# Side-chain choices for a minibinder against an archaeal RNA methyltransferase

How does a helical protein grip a surface built largely from strands and loops? Such a site mixes nonpolar side chains with charges and exposed backbone, and any polar group that a binder takes away from water needs a new partner. We meet this problem on the probable ribosomal RNA small subunit methyltransferase A of Pyrobaculum aerophilum.

Here is the target: MKRRRLAQHFLRDPSVAEYIAGLVPSGLDVIEVGPGAGALTIPLAKRSKTVYAIEIDKALAERLRGIAPPNVVIIVGDALEVEWPRADFFVSNVPYSITSPLLFKLIRHRLPAVLTIQREVAERLVARPGSEDYGRLTVAVQCFYDVEILRVLPPYVFDPPPKVYSAVVRLMPKAPCVDNFDEFEKFSAWLFSARRKTLRRLKLADSTKRVYQLTLEELVELFKRHKA

And here is our starting minibinder, 74 residues long: MSLEARSAAPALRYLAQLARRRRTPRQRRQIRKVARDIREQFSRVSRSELEAQLRESLSPEDARLVRRYLRSRR

Predicted structure:
Amino acid sequence: MKRRRLAQHFLRDPSVAEYIAGLVPSGLDVIEVGPGAGALTIPLAKRSKTVYAIEIDKALAERLRGIAPPNVVIIVGDALEVEWPRADFFVSNVPYSITSPLLFKLIRHRLPAVLTIQREVAERLVARPGSEDYGRLTVAVQCFYDVEILRVLPPYVFDPPPKVYSAVVRLMPKAPCVDNFDEFEKFSAWLFSARRKTLRRLKLADSTKRVYQLTLEELVELFKRHKA
Amino acid sequence: MSLEARSAAPALRYLAQLARRRRTPRQRRQIRKVARDIREQFSRVSRSELEAQLRESLSPEDARLVRRYLRSRR
Repeated sequence: MKRRRLAQHFLRDPSVAEYIAGLVPSGLDVIEVGPGAGALTIPLAKRSKTVYAIEIDKALAERLRGIAPPNVVIIVGDALEVEWPRADFFVSNVPYSITSPLLFKLIRHRLPAVLTIQREVAERLVARPGSEDYGRLTVAVQCFYDVEILRVLPPYVFDPPPKVYSAVVRLMPKAPCVDNFDEFEKFSAWLFSARRKTLRRLKLADSTKRVYQLTLEELVELFKRHKA
Repeated sequence: MSLEARSAAPALRYLAQLARRRRTPRQRRQIRKVARDIREQFSRVSRSELEAQLRESLSPEDARLVRRYLRSRR
């Protein structure tokens, strides 16, 4: 939990920070989670109406307060626990230890977003049925968002460098595939715990199709029958 | 009104948002924490300037809620 528990890798490359900030439309109220030293916060603030910077580390938050432009509001707290301010757009260099719960919270808020996450996770978000990367996280996010990988980032753009590549992804809200995310997520989690089993083996349908082969549309159909 | 007083507006709006949802002990603790942080950050802003910013930035209902928490030391 201390300063390093979140495996923080701070963006060091100014050109990458400018690139990411440029992906956010100007004049908006923006949430930034995990601002760290403020490498993204500063260029983001230049374009934004307001930046709400949520930082769990009190010492980092105080240092950021000393350099942040006037339109940055620093919220000291755990982004998973605090109530998010009303905003138009979400941006985060996501600590890899909280990627899934942060995505689920983002889904509940339905904000357009630009995230920097581990490349492996980004590939899961855009995965297609039948692929190795297709799973629970894929369907949860794709039910509510159109997802696009915009850029792959090598480790050296972060300090300290992570062991793996990262990706900049854009999440744009779409008409949701289901009304109740929490119930759908529980169903999907259960189903994908057996991702390689056939629907016949699971007694869900007379089909040799395996869980990881199901389209989002097919999953929604099964979900609706399971609720009935 | 000073630049420092104007920069309080987004923080005051966030406190108002939280104050509308004061249902649980955790929510109330967060409201008090944010109120304390605002008092500390804007301690050099006069009471009259802060009051003017409250009225300019918030509905009368929200301003009343926020004013209560900003005057509280708990």

Every structure and every effect on binding comes from a prediction model, not from measurement.

At the start, the binder's first helix lays P10 against target T50 and Y52, A11 against V73, and Y14 against I75 and P85. Binder Q17 hydrogen-bonds to the target loop running from E83 to R86, and the second helix adds further contacts. We compare each candidate with the current lead, beginning with this design.

## 1. I31A + D37Q

Our first candidate, I31A + D37Q, outperforms the start in silico. Both edits lie in helix 2. Position 31 has no lasting target contact before or after. D37 has none either, whereas Q37 grazes target I74, I75 and V76.

A neutral amide is plausibly easier than a carboxylate to place beside this nonpolar strand, but the edits come together, so we cannot divide the credit. Both are carried forward.

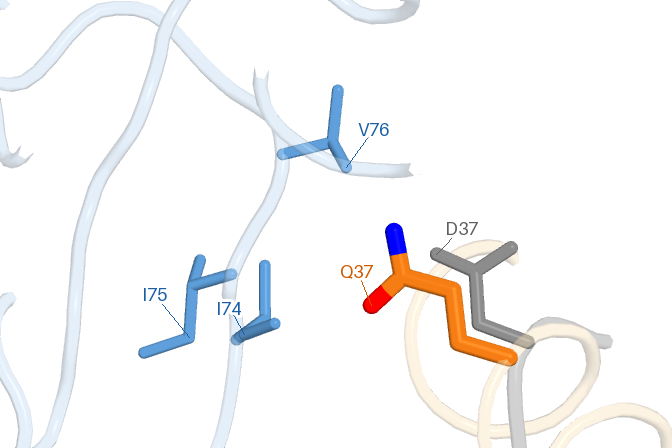
D37Q beside target I74, I75 and V76, with the old side chain gray, the new one orange and target residues blue. Only one of the repeated predictions is pictured each time, with dashes for its possible hydrogen bonds; the text follows the consensus of the predictions, so the two can differ.

## 2. S7Y

With S7Y, in helix 1, the binder is about as likely to bind as the current lead, by the model. Serine rests against target P70, and the larger tyrosine also reaches N71. Elsewhere, like charges approach each other: binder R26 nears target R3, and binder E40 nears target E62. These may offset the wider contact. The edit is not kept here.

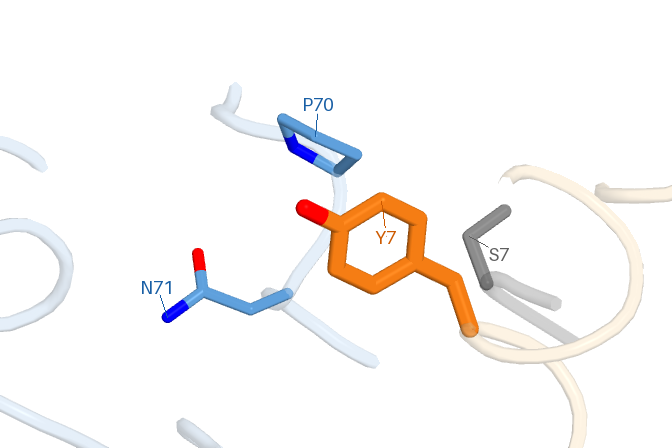
S7Y with target P70 and N71.

## 3. S7Y + S48R

Combining S7Y + S48R gives a near tie in silico, and the current lead stays. Tyrosine again extends the contact from target P70 to N71, while position 48, in helix 3, remains off the interface. Binder R26 gains packing and a backbone hydrogen bond at target E81, but binder Q17 slips off target P85. Contacts are traded with no evident profit.

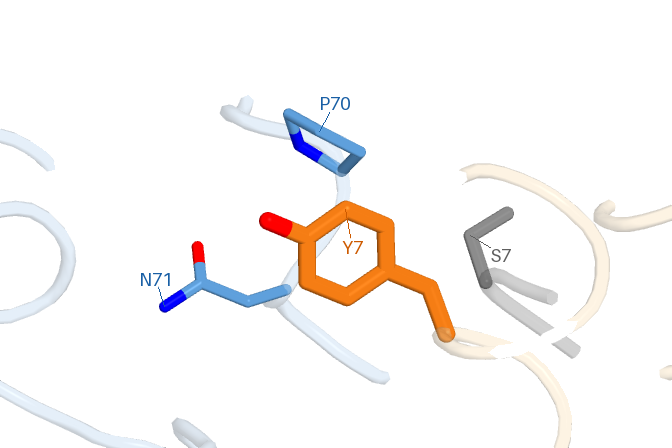
The S7Y edit of this pair, beside target P70 and N71.

## 4. P10V + Q17W

The candidate P10V + Q17W is far less likely to bind, by the model. In the current lead, P10 sits against target T50, Y52 and V73. Q17, farther along helix 1, touches target P85 and hydrogen-bonds to E83 and the backbone of W84 and R86.

After the edits, the model cannot place the binder reliably. A bulky indole probably cannot reproduce the amide's bonds, and valine may fit less well than the proline ring. Either or both could be responsible, and both are dropped.

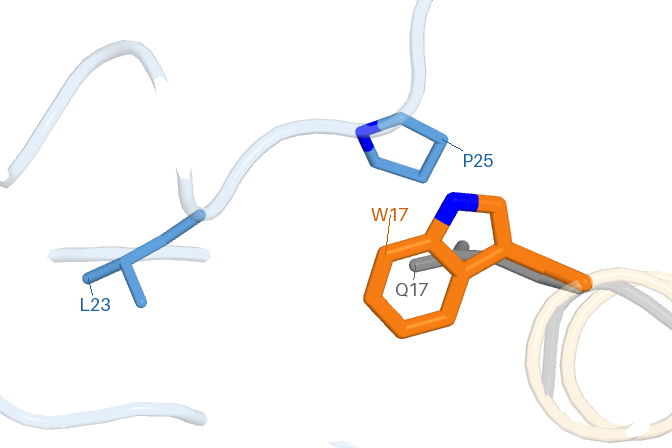
Q17W near target L23 and P25, with the old binder overlaid on the new pose.

## 5. S48R + R68D

Next comes S48R + R68D, which performs much like the current lead in silico. Position 48 in helix 3 gains a positive charge, and position 68 in helix 4 turns from positive to negative. Neither engages the target in either form, which may be why so little happens. Neither edit is retained.

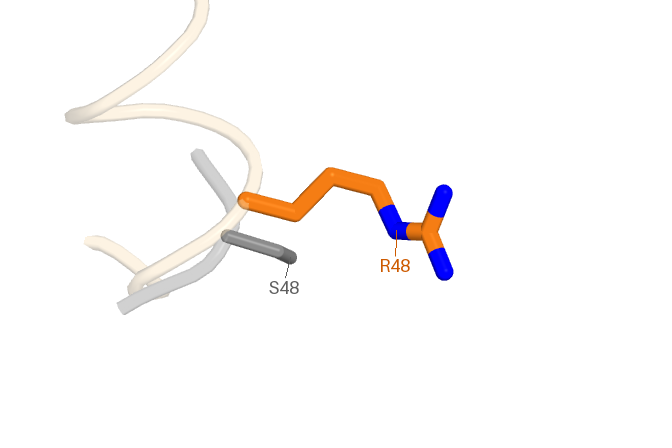
S48R, with no target residue near enough to draw.

## 6. S7Y + F42Y

By the model, S7Y + F42Y is slightly more likely to bind. Y7 lies against target P70, as the serine does. Position 42, in a binder loop, gains a hydroxyl but no persistent target contact.

Since S7Y alone makes little difference, the small gain may come from F42Y or from the combination. The contacts do not explain it. Both edits join the current lead.

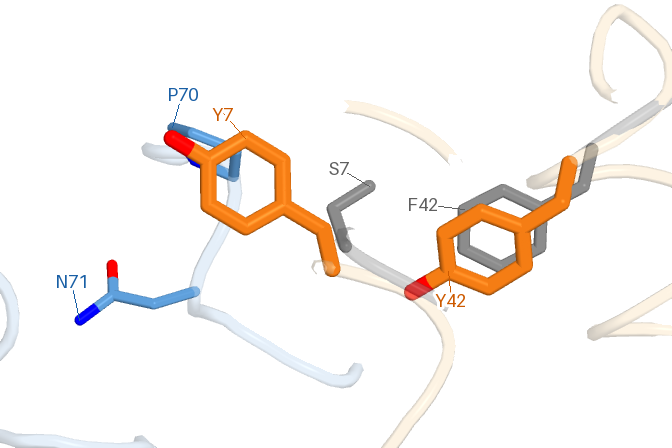
S7Y + F42Y, shown with target P70 and N71.

## 7. R68D

On its own, R68D leaves performance in silico essentially unchanged. Neither arginine nor aspartate holds on to the target from here. Elsewhere, binder Q37 gains a hydrogen bond to the backbone of target I74, and binder K33 loses its packing against target V76, perhaps an even exchange. The current lead stands.

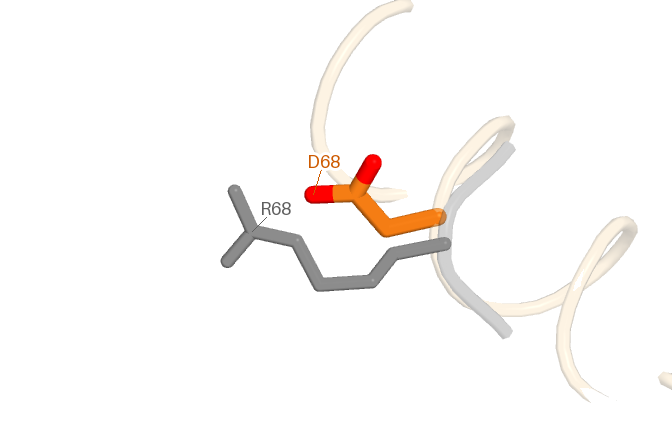
R68D, with no target residue within drawing range.

## 8. R22A + R68D

The pair R22A + R68D slightly outperforms the current lead in silico. Position 22 is in a binder loop and, like 68, has no regular partner on the target before or after. Binder Q30 even loses a hydrogen bond to the backbone of target E83, so the contacts offer no explanation.

Comparison with candidate 7 points to R22A, at least when D68 is present. We carry both forward.

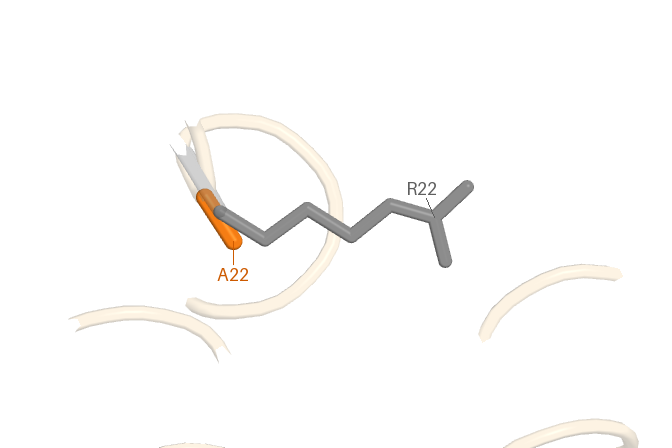
R22A, with no target residue close enough to show.

## 9. R6Q + L54A

For R6Q + L54A, the model finds binding about as likely as before. These positions, in helices 1 and 3, stay outside the interface. Binder Q37 gains a hydrogen bond to the backbone of target V76, and binder Q41 settles against target R65. However, binder R21 approaches the similarly charged target R86, and binder Q17 loses touch with target P85. Gains and losses may cancel, and the pair is set aside.

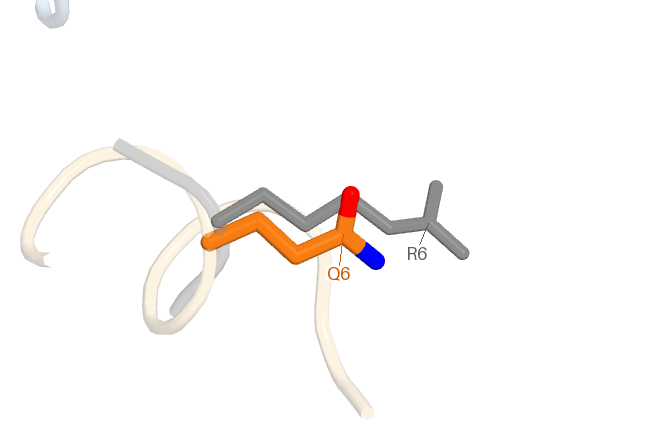
R6Q, with no target residue nearby to draw.

## 10. Y7P + K33R

Y7P + K33R comes out roughly level with the current lead in silico. Where tyrosine covers target P70 and N71, proline only brushes P70. K33, in helix 2, touches target V76 and bonds to its backbone, whereas arginine finds no lasting partner.

The rest of helix 2 may compensate: R26 and Q30 gain hydrogen bonds to the backbone of target E81, and Q37 to that of target V76. We keep Y7 and K33.

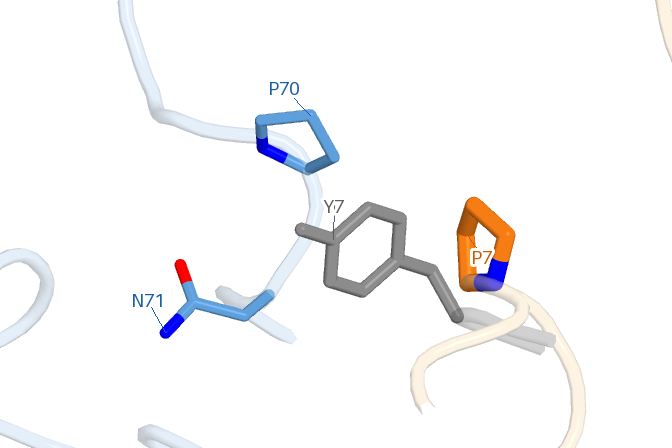
Y7P beside target P70 and N71.

## 11. E49D + Q53L

The helix 3 edits E49D + Q53L underperform in silico. Neither position contacts the target consistently, before or after, yet binder K33 loses both its packing and its hydrogen bond at target V76, and binder R20 nears the positive target R86. New contacts from binder L3 to target P70 and binder I38 to target I75 apparently do not make up for this.

Aspartate favors helices less than glutamate does, so an indirect structural effect is conceivable, but neither edit is isolated. Both are discarded.

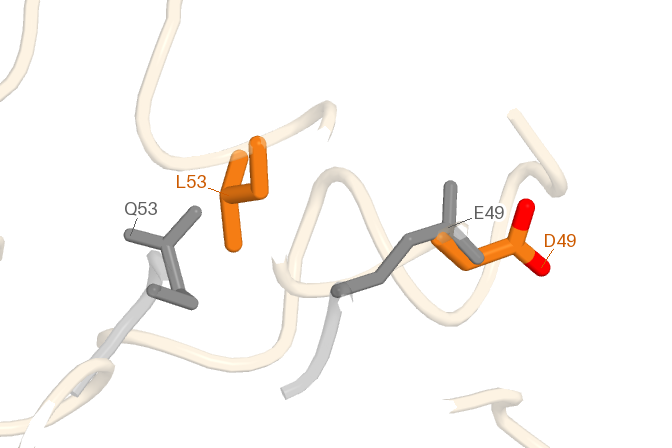
E49D + Q53L, with no target residue close enough to appear.

## 12. S48R

Taken alone, S48R makes the binder neither clearly more nor less likely to bind, by the model. Position 48 again stays clear of the target. As in candidate 9, binder Q37 bonds to the backbone of target V76, binder Q41 meets target R65, and binder R21 nears target R86. Binder K33 also loses its packing on target V76. The current lead is unchanged.

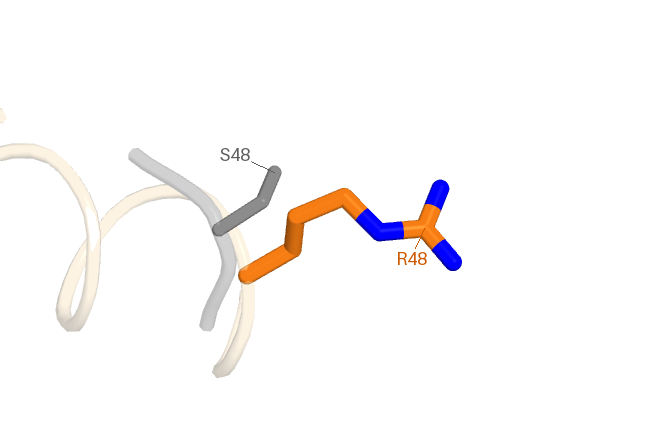
The single edit S48R, with no target residue in range.

## 13. P10W + Q17L

In silico, P10W + Q17L underperforms by a wide margin. In the current lead, P10 nestles against target T50 and Y52, and its backbone hydrogen-bonds to Y52. Q17 maintains its bonds to the target's E83 to R86 loop.

The edited binder has no trustworthy placement, so we cannot read new contacts. Tryptophan may be too large for the proline's site, and leucine's side chain cannot form hydrogen bonds. Again we cannot separate the two, and neither is kept.

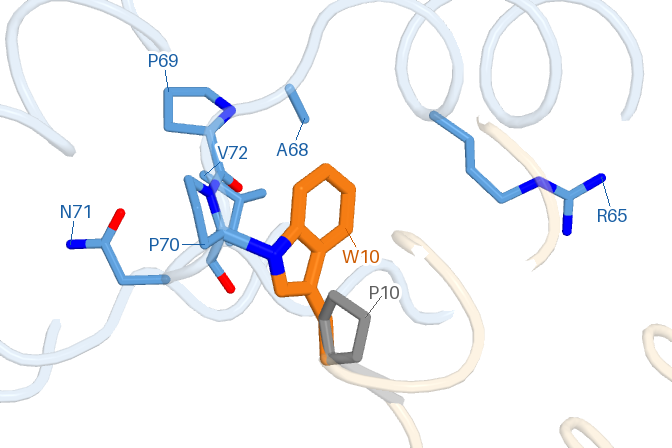
P10W with target R65, A68, P69, P70, N71 and V72, the old binder overlaid on the new pose.

## 14. L54A

With L54A alone, the binder is more likely to bind, by the model, and the edit is kept. Neither side chain at this helix 3 position engages the target, but binder Q37 gains a hydrogen bond to the backbone of target V76, and binder Q41 comes against target R65.

A smaller side chain may let the helices settle differently. Yet candidates 9 and 12 gain the same contacts without benefit, and candidate 9 even contains L54A. Both also bring binder R21 near target R86 and lose some packing, which might account for the difference.

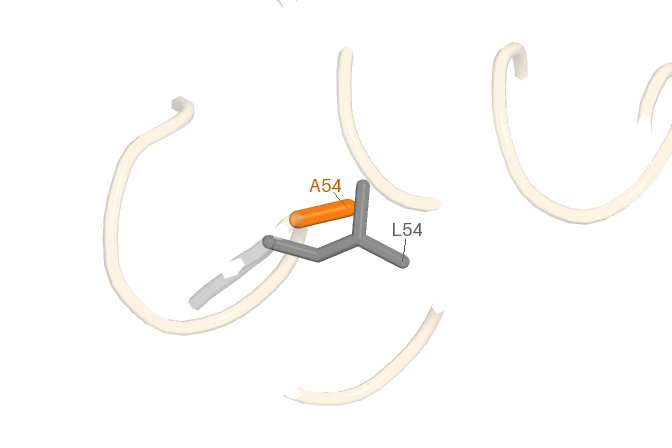
L54A, with no target residue near enough to include.

## What this target wants from a binder

Candidate 14 is the best overall, carrying S7Y + R22A + I31A + D37Q + F42Y + L54A + R68D. It far outperforms the start in silico, and its interface is predicted with confidence.

Its sequence is: MSLEARYAAPALRYLAQLARRARTPRQRRQARKVARQIREQYSRVSRSELEAQARESLSPEDARLVRDYLRSRR

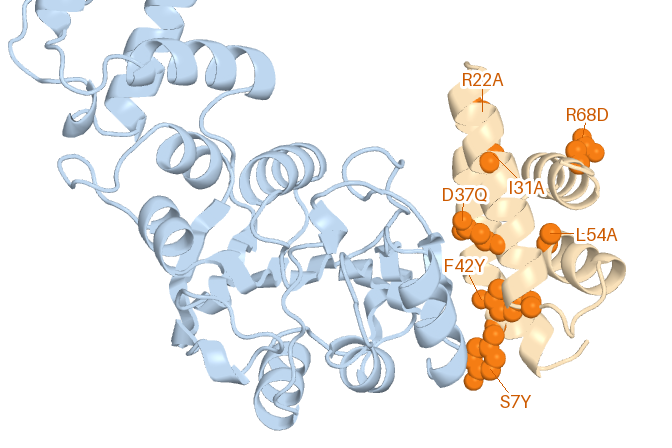
The whole final complex, with the target pale blue, the binder pale orange and side chains that differ from the start as orange spheres.

On helix 1, the predictions favor compact P10 against target T50 and Y52, together with the amide of Q17 bonding to target E83 and the backbone of W84 and R86. Position 7, beside target P70, is tolerant. Though never varied, small A11 covers target V73, aromatic Y14 covers I75 and P85, and L18 and R21 meet target E83, the arginine through a salt bridge.

On helix 2, they favor polar side chains that reach the target's backbone. Binder K33 and Q37 bond to V76, and Q41 to V72 and I74, although the lysine appears replaceable. Away from the interface, alanine at 54 can help, while arginine at 48 makes little difference.

The predictions argue most strongly against replacing P10 and Q17 together with hydrophobic alternatives, and also against E49D + Q53L. More tentatively, they suggest keeping the binder's arginines away from target R86.